Biochemist: The target is the bacterial proteic killer suppression protein: MIKSFRDRRTAAIARGTPSRKLPRDIQRTALKKLRQLEAATNLDDLRIPPGNRLEALRGNREGQHSIRINSQWRICFRFHDGDAHDVEIVDYH

The starting binder is a nanobody: QLQLVESGGGLVQAGGSMRLSCAASRNIINYFMGWHRQAPGKQRELVAKINRTRTKYADSVKGRFTISRDNTKNTVYLQMNSLKVEDTAVYYCAALNVFTAELYWGQGTQVTVSS

Where does it sit?

Structural biologist: On a helical stretch of the target including K32, R35, Q36 and A39, the following segment through T41, D45 and I48, and a loop at D81 and G82. Numbering runs sequentially along each chain, not by an antibody scheme. Every structure and effect on binding here is a computational judgement of a predicted interface, not a measurement.

Biochemist: The starting design is our first reference. In its CDR3, V98 and F99 both rest against target I48, and the V98 backbone hydrogen-bonds to target Q36. Should V98→F with F99→E count as a gain-of-binding variant?

Structural biologist: No, it is predicted to lose binding. No reliable pose emerges, and neither mutation can be blamed alone.

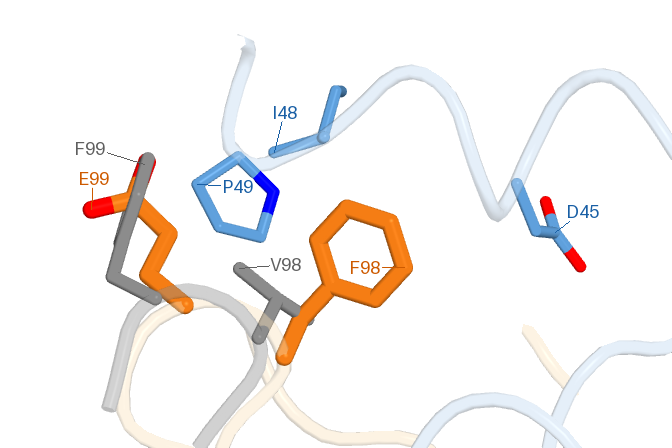
V98→F and F99→E near target D45, I48 and P49, with old side chains gray, new ones orange and target residues blue. In every panel, a dashed line is a polar contact in that particular model; the text counts only contacts that most of the models share.

Biochemist: F32 in CDR1 lies against target A39 and D45. Would F32→N, with F99→V at the I48 contact, be a step backward?

Structural biologist: Yes, predicted binding worsens greatly, and the placement is uncertain. Removing two aromatic rings probably sacrifices buried surface.

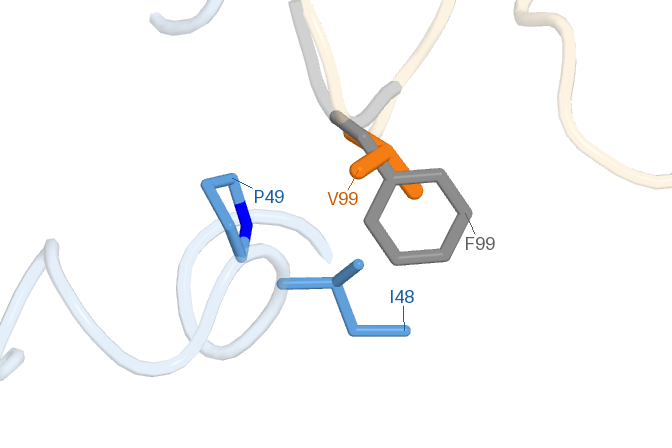
F99→V beside target I48 and P49.

Biochemist: K49 in CDR2 hydrogen-bonds to the backbone of target E38 and A40 and touches A39 and T41. How does K49→F affect the favourability of binding?

Structural biologist: It goes down in the prediction, with no dependable pose. A phenyl ring cannot donate hydrogen bonds to backbone carbonyls, which may explain the loss.

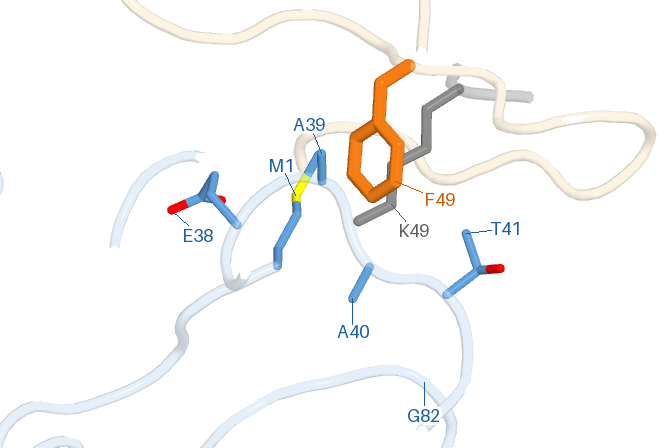
K49→F among target E38, A39, A40 and T41.

Biochemist: K56 in CDR2 bonds to the backbone of target D81, touches G82 and forms a salt bridge with D83. Does K56→L, with F32→K at the A39 and D45 contact, raise, lower or preserve binding?

Structural biologist: It lowers predicted binding sharply, leaving no trustworthy pose. Losing the ring, the salt bridge or both could be responsible.

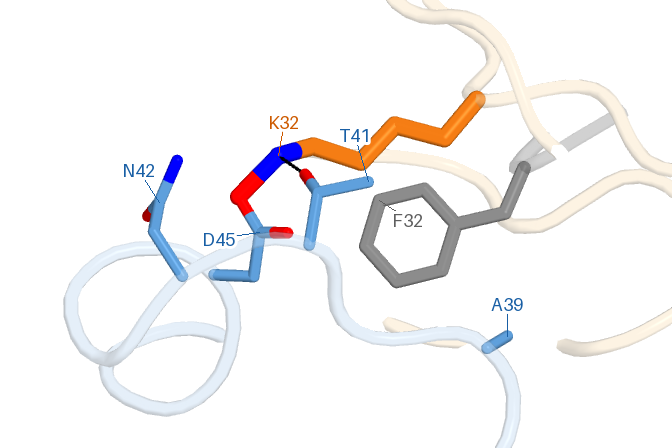
F32→K near target A39, T41, N42 and D45.

Biochemist: F32→Y adds a hydroxyl to the ring facing target A39 and D45. Does binding improve over the reference?

Structural biologist: No, modelled binding is on a par, so F32 stays. Y32 still touches A39 and bonds to the D45 backbone, while binder V98 loses its bond to target Q36. Keeping the ring probably makes the swap tolerable.

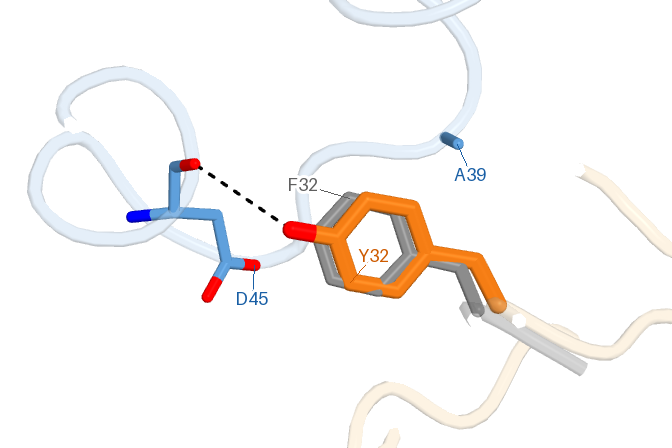
F32→Y beside target A39 and D45.

Biochemist: Could K49→S, at the lysine bonded to target E38 and A40, boost binding?

Structural biologist: No, it is expected to reduce binding, and the pose is unresolved. Serine is probably too short. Together with the phenylalanine result, this suggests the site needs both lysine's reach and its charged tip.

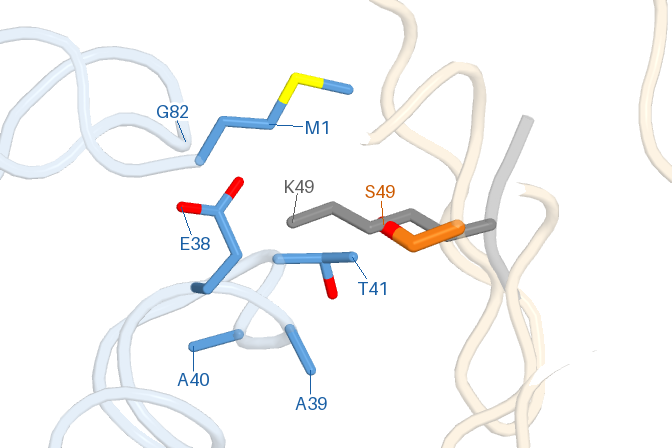
K49→S among target E38, A39, A40 and T41.

Biochemist: L103 in CDR3 only grazes target R35. Is L103→E a gain-of-binding mutation?

Structural biologist: No, it loses binding in the prediction. Glutamate might seem a natural partner for arginine, but no credible pose supports that pairing, and so faint an original contact doesn't explain the loss.

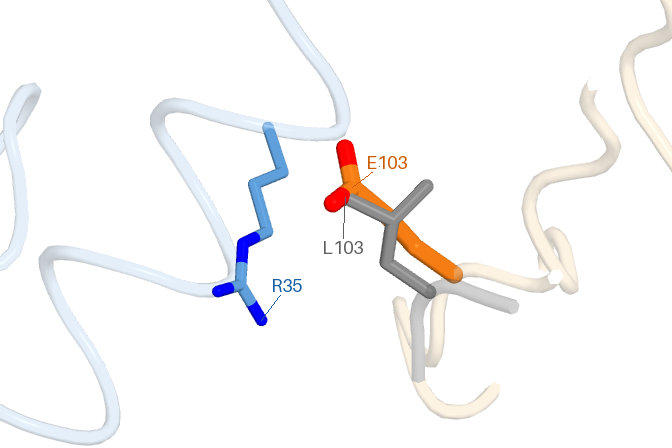
L103→E near target R35.

Biochemist: N51 in CDR2 hydrogen-bonds to target T41, D45 and the A39 backbone. Would N51→G set the binder back?

Structural biologist: No, the computed result is more like standing still, and the reference stays. G51 merely brushes T41, so asparagine's bonds apparently bring little net benefit, perhaps because they only replace bonds to water.

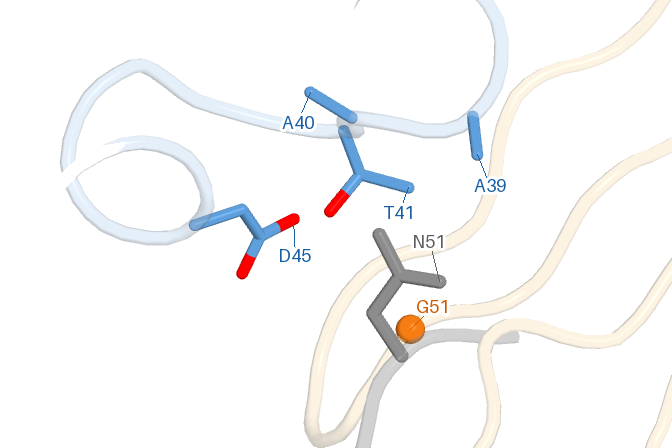
N51→G near target A39, A40, T41 and D45.

Biochemist: This round pairs N51→Y, at that same polar contact, with F99→E, at the ring touching target I48. What happens to the favourability of binding?

Structural biologist: It is predicted to rise greatly, and this becomes the reference. Y51 leans on target D45, while E99 only skims target Q36, I48 and P49. Binder R54 gains a hydrogen bond to target T41 and a salt bridge with D45, and binder L46 meets target E38, though V98 loses its Q36 bond. The new R54 contacts may drive the gain, but neither mutation is tested alone.

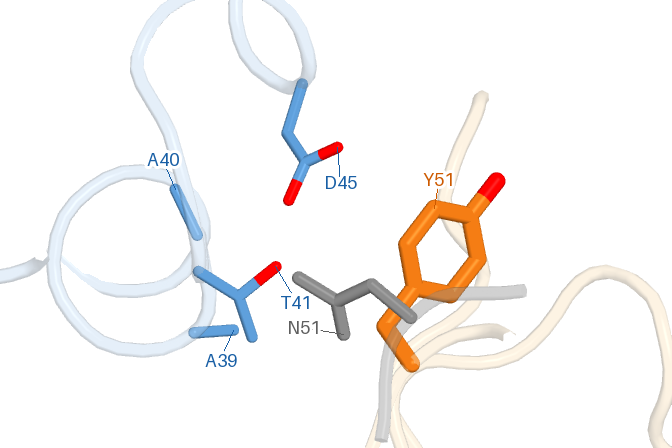
N51→Y near target A39, A40, T41 and D45.

Biochemist: On this new reference, does F32→M, at the ring against target A39 and D45, raise, lower or preserve binding?

Structural biologist: It lowers modelled binding steeply, with no settled pose. Hydrophobicity alone seems insufficient: only tyrosine has been tolerated here, which points to a need for a flat ring.

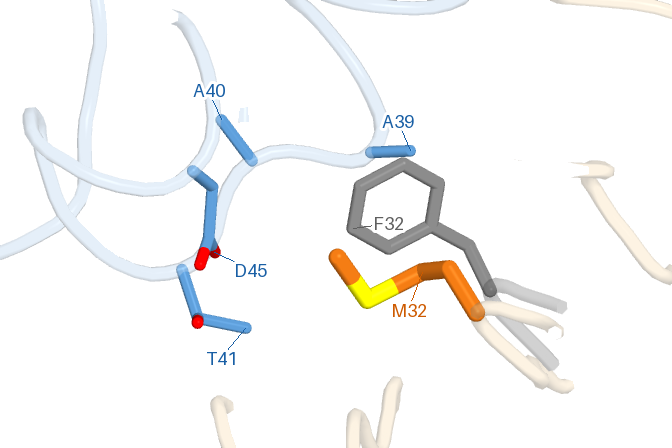
F32→M near target A39, A40, T41 and D45.

Biochemist: N30 in CDR1 has no consistent contact with the target. Does the N30→L version bind better than the reference?

Structural biologist: No, predicted binding declines. L30 makes no lasting contact either, so the contacts offer no explanation.

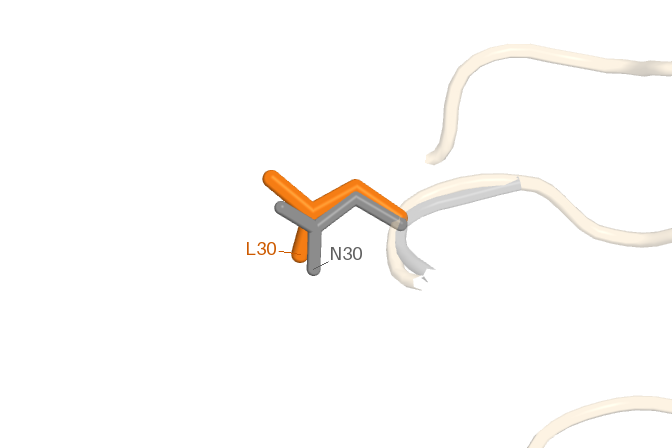
N30→L, with no target residue close enough to draw.

Biochemist: R54 in CDR2 now bonds to target T41, touches N42 and pairs with D45. Could R54→L strengthen binding?

Structural biologist: No, it is expected to weaken binding severely, and no convincing pose remains. Leucine can supply neither the hydrogen bond nor the salt bridge, which is the likely cost.

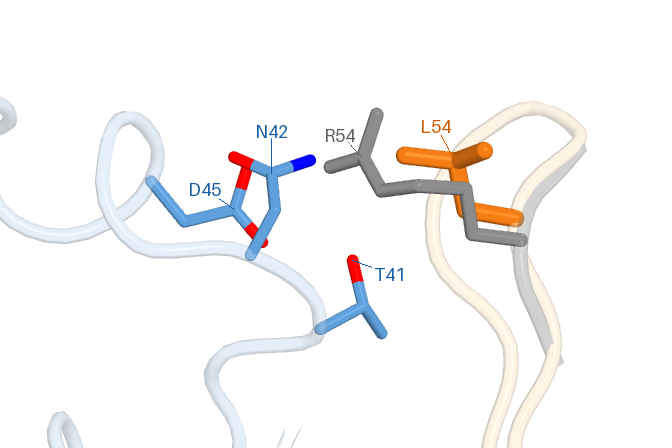
R54→L beside target T41, N42 and D45.

Biochemist: Its CDR2 neighbour T53 doesn't regularly touch the target. Should T53→D be considered a gain-of-binding variant?

Structural biologist: Yes, it gains predicted binding and joins the reference. D53 also lacks a stable target contact. It might help position the loop carrying R54, but that is conjecture.

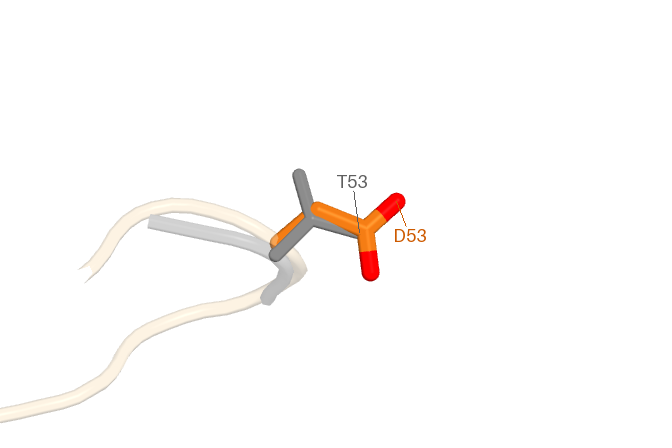
T53→D, with no target residue near enough to show.

Biochemist: Binder K56 now forms a salt bridge with target D81 and touches G82, while L96 in CDR3 lies against target R35 and Q36. Would K56→N with L96→Y be a step backward?

Structural biologist: Yes, computed binding is far worse. N56 still touches G82 and bonds to the D81 backbone, and Y96 keeps leucine's partners while bonding to the backbone of target K32. Binder F32 and V98 pick up target A40 and I48 respectively, and binder A101 leaves Q36. The lost salt bridge or tyrosine's bulk may outweigh the added contacts.

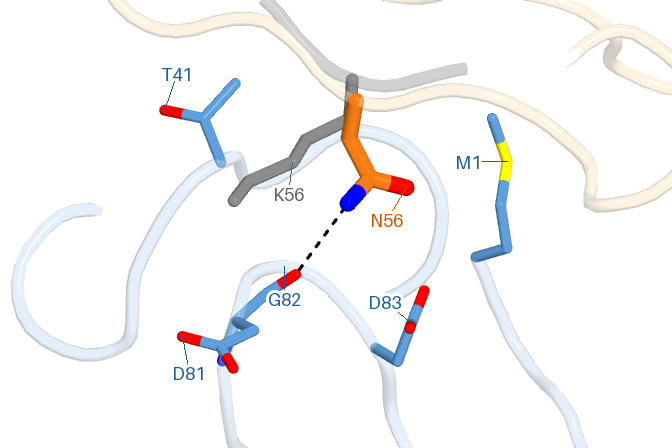
K56→N near target D81, G82 and D83.

Biochemist: Binder L103 now rests on target R35. How does L103→V, combined with R54→L at the T41, N42 and D45 contact, affect the favourability of binding?

Structural biologist: It falls a long way in the prediction, without a reliable pose. R54→L was already very damaging alone, so this says little about valine.

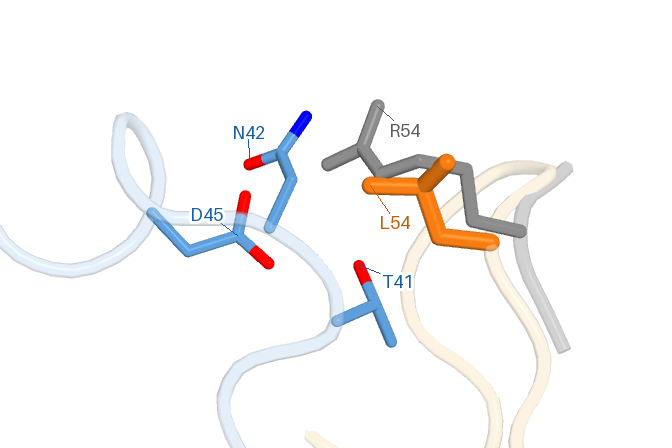
R54→L laid onto the earlier design's pose, near target T41, N42 and D45.

Biochemist: Binder V98 now only brushes target Q36, I48 and P49. Does V98→F raise, lower or preserve binding?

Structural biologist: It raises predicted binding and is kept. F98 nestles against target Q36, A39, A40, D45 and I48, and its backbone bonds to Q36. Binder K49 gains contact with target M1 and T41, and E99 with I48, while binder Y51, A58 and A101 lose their packing against target D45, M1 and Q36 respectively. The ring probably fills space that valine leaves open. F98 and E99 together fared worse in the first round, so their value seems to depend on Y51, D53 or both.

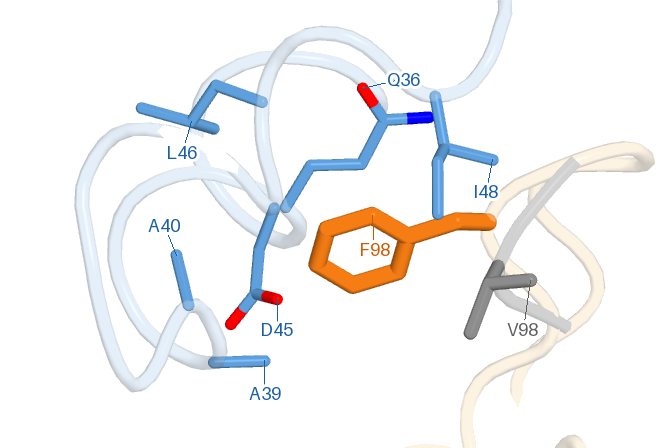
V98→F among target Q36, A39, A40, D45 and I48.

Biochemist: Which design is best overall?

Structural biologist: The one carrying N51→Y, T53→D, V98→F and F99→E, which has a confidently modelled interface and is predicted to bind far better than the start: QLQLVESGGGLVQAGGSMRLSCAASRNIINYFMGWHRQAPGKQRELVAKIYRDRTKYADSVKGRFTISRDNTKNTVYLQMNSLKVEDTAVYYCAALNFETAELYWGQGTQVTVSS

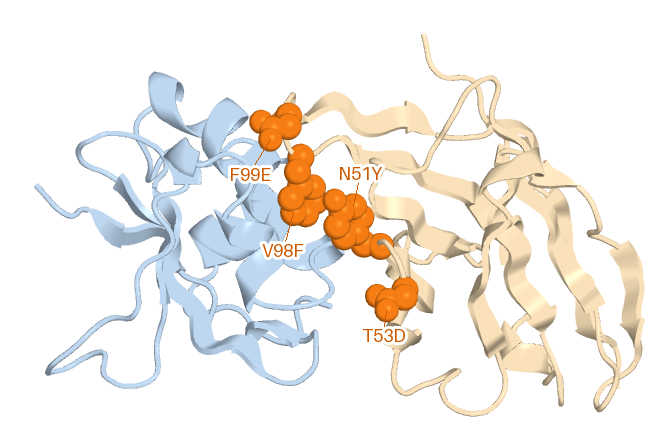
The final complex, with the target pale blue, the binder pale orange and the side chains that differ from the start as orange spheres.

Biochemist: So what does this target want from a binder?

Structural biologist: The predictions favor aromatic rings at binder positions 32 and 98, over the target's A39 and D45, with F98 reaching I48. They also favor long, positively charged side chains in CDR2: K49 for the target backbone at E38 and A40, R54 for T41 and D45, and probably K56 for D81, though it is never changed alone. Binder L96 and L103 cover target R35. Y51, D53 and E99 are best kept alongside F98, whose benefit appears in that setting.

The predictions argue against non-aromatic residues at binder position 32, removing those positive charges, glutamate at 103 and leucine at 30. They also warn against judging a design by its hydrogen bonds alone, since here bonds can be lost at no apparent cost or added with no overall gain.